# Tuning an antibody against a DUF1653 domain-containing protein

The target is a DUF1653 domain-containing protein from Curtobacterium.

Target sequence: MTPGRYRHFKGGEYEVVLLAKDVETEKPVVVYQALYGERGHWVRSLADFTEHVTRDGYDGPRFVPIVDGAGAGDARPAPSR

Starting antibody Fv, numbered sequentially along each chain: VH: QVQLVQSGGGVVQPGRSLKLSCLASGYDFEDDFMNWVKQRPGRGLEWIGRIYPLDDEIHYNQDFKDRFTISRDKSKNTLYLQMNSLRPEDTAVYYCARKEKRKFPDWGQGTLVTVSS VL: DIQMTQSPSTLSASVGDRVTITCKASENVNSYLSWYQQKPGKAPKLLIYGASSLQTGVPSRFSGSGSGTDFTLTISSLQPDDFATYYCGQGFDETATFGQGTKVEVK

Here is the predicted structure of the unmutated complex.
């Protein structure tokens, strides 16, 4: 799981701040911040964060990485998937 | 019903390699730590290492880190132990085990490895 | 590494006896301590977790106690099925370390 910015499949954008461990399960959790509204911080298991979602015409990751330009390109549309 | 079915053991000469397999079913393979444990004949349990199959995070017992590699294939729900440069003291039964909330409720049946010239 | 030391190494007992096995950790493991039973040719079987919680399907004659560094497994009235080797194991950190085992055998 790569730190950085992500788009939730419902459109909200987030910054993954860090990965931590759940003390009871020892499993990784994702701490992330909304890039809209009051910019609140949220926690979700890594399994949930990276889950594949199939719903009403969408079939892909729950969160999709937002990547800056690839190669020599200047501005380009944000990826969707 | 969790099941861990092991394979890949046998008799090998010193200096050779062997790859053990552990086929998992009955739970979400990607979302539980999987472990390898060694037991020499008439001896206790010695932890080799663990892997979190979702993100491939691995921790090793330092005694094994140089010669043993843990891996998995998520599409086959299978855990692996690659053992290189085998020595007579590697003769043991090897178990895979599922970790759930800091305990080991499920173990494979064990795979015997015999390293003999 | 956290070292786990069991005592005794071997214990002779009769059916009906109260059996006590101890486990000492080299560092504080809180209550992240489990007990396992192993019979020859078989994989270990989880009996007790979290120092004192009984795993599903394990008879109530098994009990565990302790916290920190000192732990005890008790079999209140030994049954013929209980002759086996017992291991403690810590689950405190990313590693797992086990005691050397206690063999409970027929007197």

All structures and outcomes here are computed predictions, and none has been checked by experiment.

## 1. Heavy L54A and R102N, light Y32H

Heavy L54, in CDR-H2, rests against the target's helical residues L46 and A47. Heavy R102, in CDR-H3, forms a salt bridge with target E26 and a hydrogen bond to the backbone of target V23. Light Y32, in CDR-L1, only grazes target V23 and E24.

Replacing all three is predicted to impair binding, so the starting design remains the incumbent, our best so far. The variant cannot be placed reliably on the target. Shortening two contacting side chains, one of them charged, is a plausible cause, but no single change can be blamed.

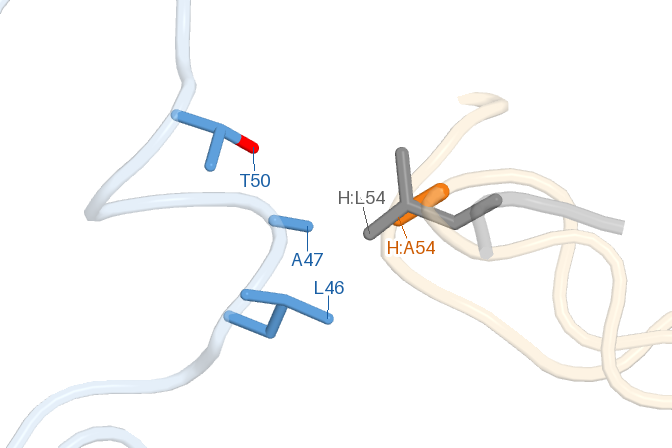
Heavy L54A beside target L46, A47 and T50, with the old side chain gray, the new one orange and target residues blue. Throughout, dashed lines are the polar contacts of just the one model drawn; some don't hold up in repeat predictions, and the text doesn't count them.

## 2. Heavy D31S and E57D

Heavy D31, in CDR-H1, lies against target K27, holding it with a salt bridge and a backbone hydrogen bond. Heavy E57, in CDR-H2, pairs with the opposite charge of target K21.

This variant is expected to be a weaker binder and is set aside. Heavy S31 keeps only the backbone bond. Heavy D57 still pairs with target K21, now joined by light E94, while heavy R50 loses its salt bridge to target E26. The missing charge beside target K27 may account for part of the cost.

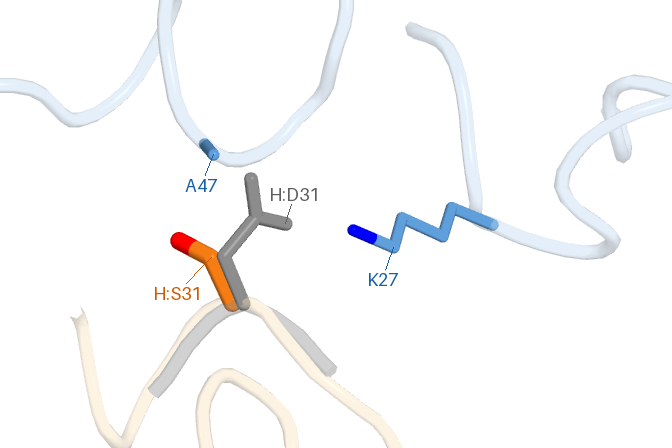
Heavy D31S with target K27 and A47.

## 3. Heavy Y52S

The ring of heavy Y52, in CDR-H2, sits against K27 and P28 on a target strand. Serine retains a hydroxyl but has no ring.

The change is expected to hurt badly, and the incumbent stays. No dependable binding arrangement emerges. The likely loss is the broad aromatic face, which suits both a proline ring and the hydrocarbon stem of a lysine.

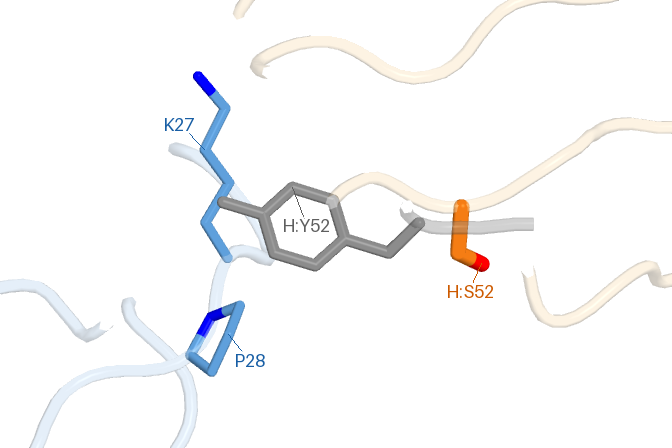
Heavy Y52S with target K27 and P28.

## 4. Heavy D55Q

Heavy D55, in CDR-H2, contacts the nonpolar target L46. Glutamine removes the charge and adds length.

The predicted effect is neutral, so the change is not kept. Heavy Q55 reaches target P28 as well as L46, and heavy K101 meets target T25, but heavy Y52 slips off target K27. The gains and the loss may cancel.

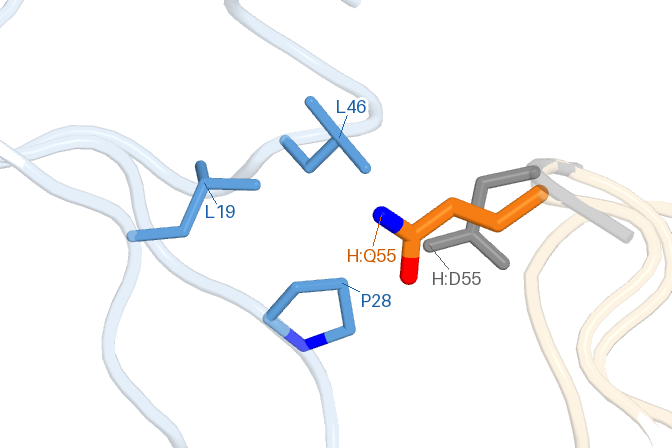
Heavy D55Q near target L19, P28 and L46.

## 5. Heavy D55F

The same aspartate beside target L46 now becomes a large, hydrophobic phenylalanine.

Predicted binding is about the same, and the incumbent holds. The ring touches target P28, L46 and A47, while heavy L54 loses contact with target L46. A bigger side chain here seems to redistribute packing without improving it.

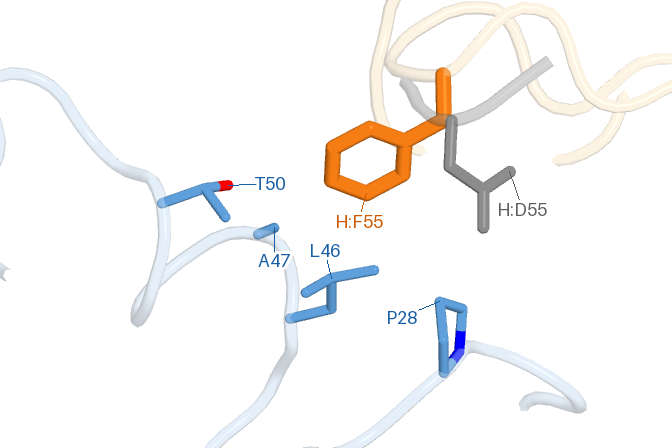
Heavy D55F with target P28, L46, A47 and T50.

## 6. Heavy D31F, Y52N and K99L

Heavy D31 pairs with target K27, and heavy Y52 covers target K27 and P28. Heavy K99, in CDR-H3, makes a salt bridge with target E26.

The predicted effect is strongly negative, and the variant is dropped. Its position on the target is too uncertain to read contacts from. Given variant 3, losing the tyrosine ring could be enough, though removing two charged partners may contribute.

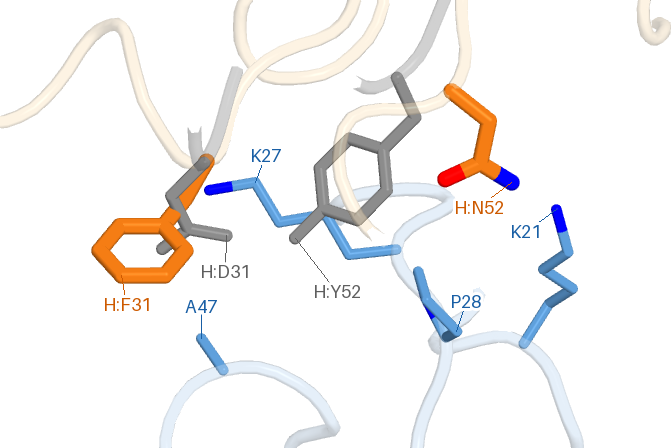
Heavy D31F and Y52N laid onto the incumbent's pose, with target K21, K27, P28 and A47.

## 7. Light G91N

Light G91, in CDR-L3, has no consistent contact with the target. Asparagine adds a polar side chain.

This change is predicted to improve binding, and the variant becomes the incumbent. Light N91 makes no lasting target contact either, so the contacts do not explain the gain. Replacing a flexible glycine might steady the loop, but that is conjecture.

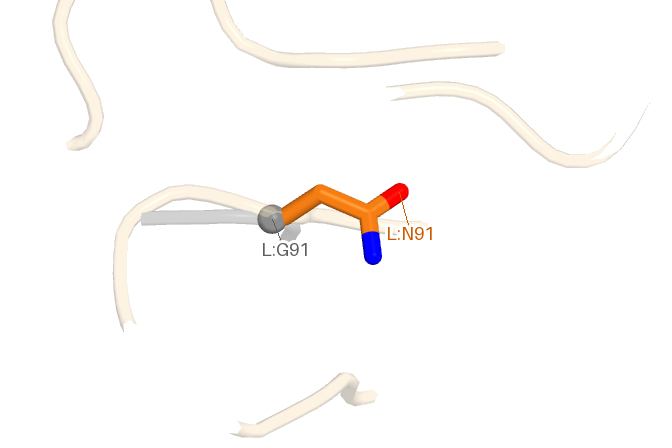
Light G91N, with no target residue close enough to draw.

## 8. Heavy K99N

Heavy K99, a salt-bridge partner of target E26, becomes a shorter, uncharged asparagine.

The variant is expected to bind about as well as the incumbent and is not adopted. Heavy N99 no longer holds the target, but heavy D31 meets target A47, and light E94 gains a salt bridge to target K21 and a backbone hydrogen bond to target E26. These may offset the lost pairing.

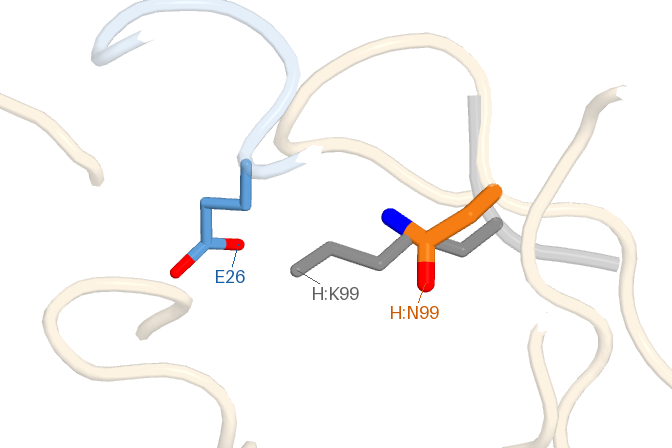
Heavy K99N with target E26.

## 9. Heavy E57D, light D93N

Heavy E57 pairs with target K21, and aspartate keeps its charge on a shorter arm. Light D93, in CDR-L3, just brushes target E26.

Together the changes are expected to help, and both join light G91N in the incumbent. The new residues only skim those partners. Light E94, however, settles against target K21 with a salt bridge and makes a backbone hydrogen bond to target E26, which loses its bridge to heavy R50. Removing a negative charge near target E26 may matter, since heavy E57D also appears in the unsuccessful variant 2, but neither change is tested alone.

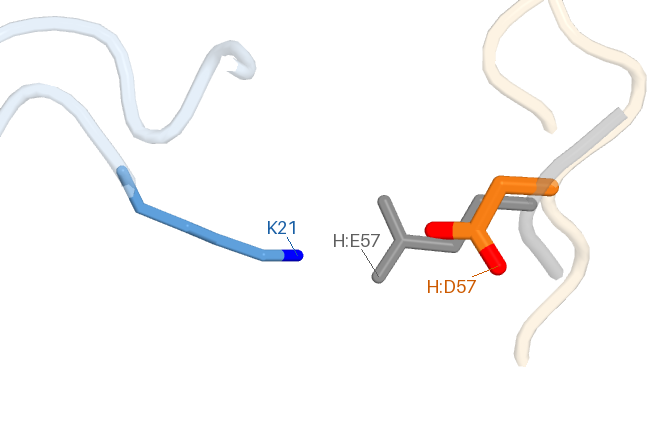
Heavy E57D with target K21.

## 10. Heavy D32S and Y52P

Heavy D32, in CDR-H1, forms a salt bridge with target K27, while heavy Y52 leans on that lysine and on target P28.

This variant is expected to be a much weaker binder, so neither change survives. It yields no trustworthy model of the complex. The ring is missing again, a charge partner goes with it, and proline may also distort CDR-H2.

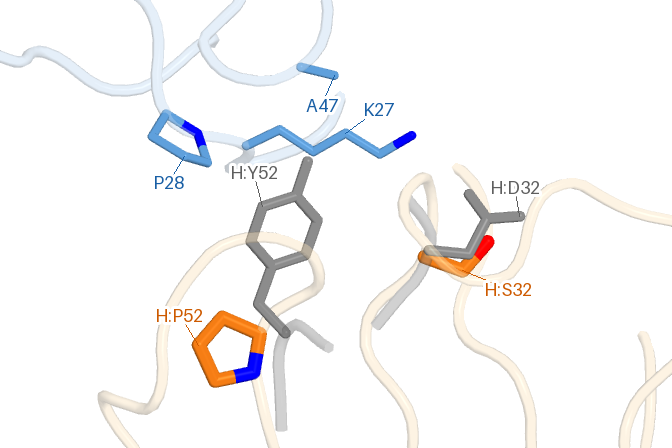
Heavy Y52P and D32S laid onto the incumbent's pose, with target K27, P28 and A47.

## 11. Heavy F33R

Heavy F33, in CDR-H1, lies across target E26 and K27. Arginine swaps its ring for a flexible, positively charged side chain.

The change is predicted to impair binding severely and is discarded. With no reliable placement, the reason must be inferred: arginine could pair with target E26, but it sacrifices ring packing and brings positive charge near target K21 and K27.

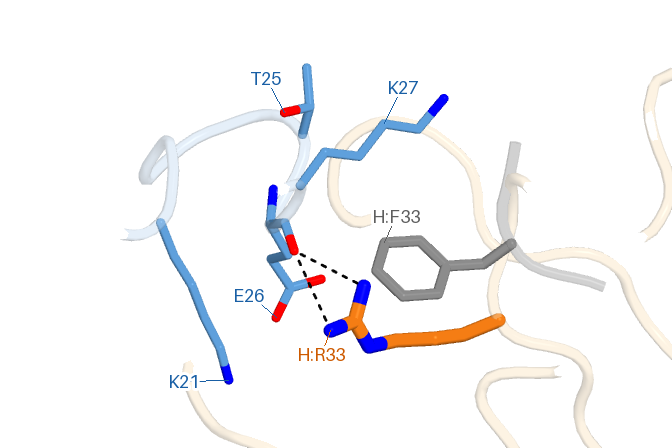
Heavy F33R among target K21, T25, E26 and K27.

## 12. Heavy F33Y

This time the ring over target E26 and K27 gains a hydroxyl.

The change is expected neither to help nor to hurt, so phenylalanine stays. Tyrosine preserves the packing and adds hydrogen bonds to target K21 and the backbone of target E26. Those bonds may only repay the cost of taking polar groups out of water.

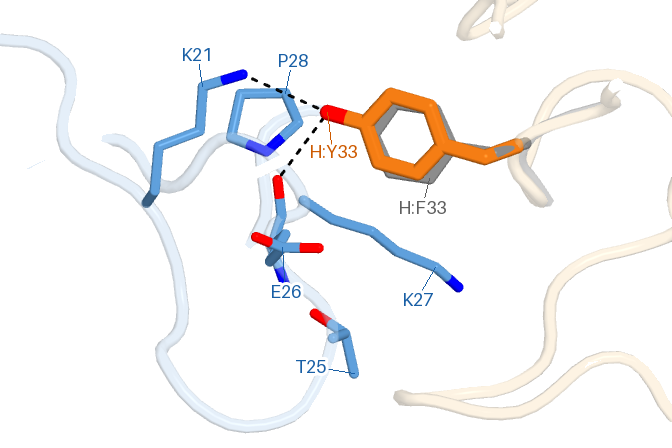
Heavy F33Y among target K21, T25, E26, K27 and P28.

## 13. Heavy L54T and D57Q, light E94R

Heavy L54 contacts target L46 and A47, and heavy D57 lightly touches target K21. Light E94, in CDR-L3, forms a salt bridge with that lysine and a backbone hydrogen bond to target E26.

The combination is expected to hurt greatly, leaving the incumbent in place. Heavy T54 still meets the helix, and heavy Q57 grazes target P28. Light R94 keeps only the backbone bond. New links from heavy D31, R50 and K99 to target S45, E26 and T25, respectively, do not compensate. A likely problem is that target K21 loses both acidic neighbors, one to a like charge, though threonine may share the blame.

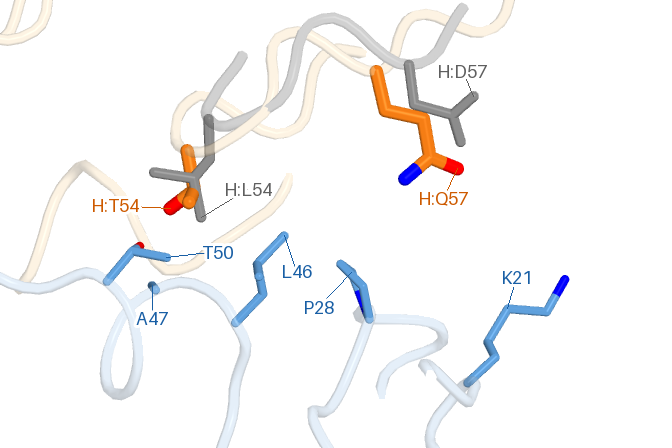
Heavy L54T and D57Q with target K21, P28, L46, A47 and T50.

## 14. Heavy L54M

Heavy L54, against target L46 and A47, becomes another hydrophobic residue, methionine.

The predicted effect is negative, and leucine is retained. Methionine touches the same residues, so the contacts offer no explanation. Perhaps the branched, less flexible leucine fits the helix more closely.

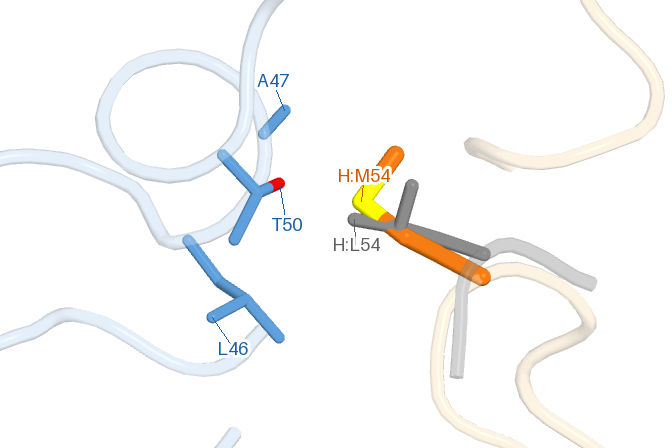
Heavy L54M beside target L46, A47 and T50.

## 15. Heavy E30S, D55N and K99Q

Heavy E30, in CDR-H1, has no stable target contact. Heavy D55 rests on target L46, and heavy K99 pairs with target E26. All three lose their charge.

The trio is predicted to improve binding and enters the incumbent. Heavy S30 stays out of regular contact, heavy N55 still touches target L46, and heavy Q99 hydrogen-bonds to target E26. Heavy R50 regains its salt bridge with target E26 and no longer crowds the positive target K21. Better local charge balance may explain the gain, though the credit cannot be divided.

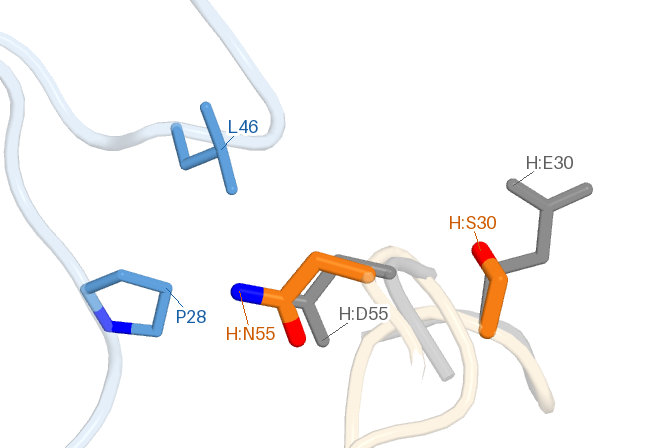
Heavy D55N and E30S with target P28 and L46.

## What the predictions favor

Variant 15 is the best design overall: VH: QVQLVQSGGGVVQPGRSLKLSCLASGYDFSDDFMNWVKQRPGRGLEWIGRIYPLNDDIHYNQDFKDRFTISRDKSKNTLYLQMNSLRPEDTAVYYCARQEKRKFPDWGQGTLVTVSS VL: DIQMTQSPSTLSASVGDRVTITCKASENVNSYLSWYQQKPGKAPKLLIYGASSLQTGVPSRFSGSGSGTDFTLTISSLQPDDFATYYCGQNFNETATFGQGTKVEVK

It carries heavy E30S, D55N, E57D and K99Q, plus light G91N and D93N. It is expected to be a much stronger binder than the start, with moderate confidence in the modelled interface.

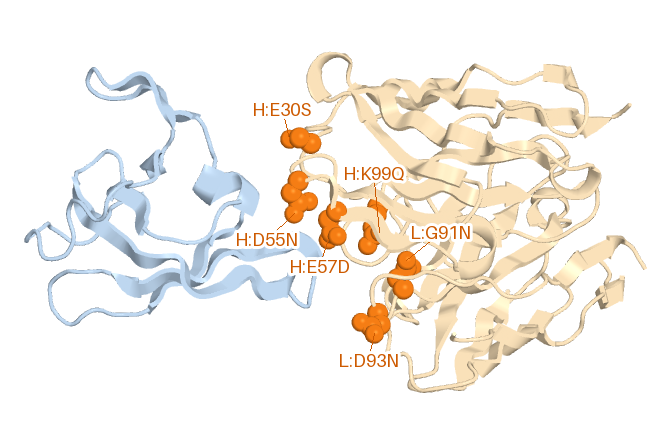
The final complex, with the target pale blue, the binder pale orange and side chains that differ from the start as orange spheres.

The predictions favor aromatic rings over the target strand from E26 to P28: phenylalanine or tyrosine at heavy 33, and tyrosine at heavy 52. Against the target helix at L46 and A47, they prefer leucine at heavy 54. Heavy 55 is more tolerant, but extra bulk there earns nothing.

Around this packing, the favored design complements the target's charges. Acidic heavy D31 and D32 face target K27, while heavy D57 and light E94 both form salt bridges with target K21 in the final model. Basic heavy R50 and R102 engage target E26, and a neutral amide suffices at heavy 99. Just off the interface, asparagine is preferred to glycine at light 91.

The predictions argue against removing either ring, replacing the leucine, or stripping acidic partners from the target's lysines. They also caution against judging a change by its added contacts, which often leave predicted binding where it was.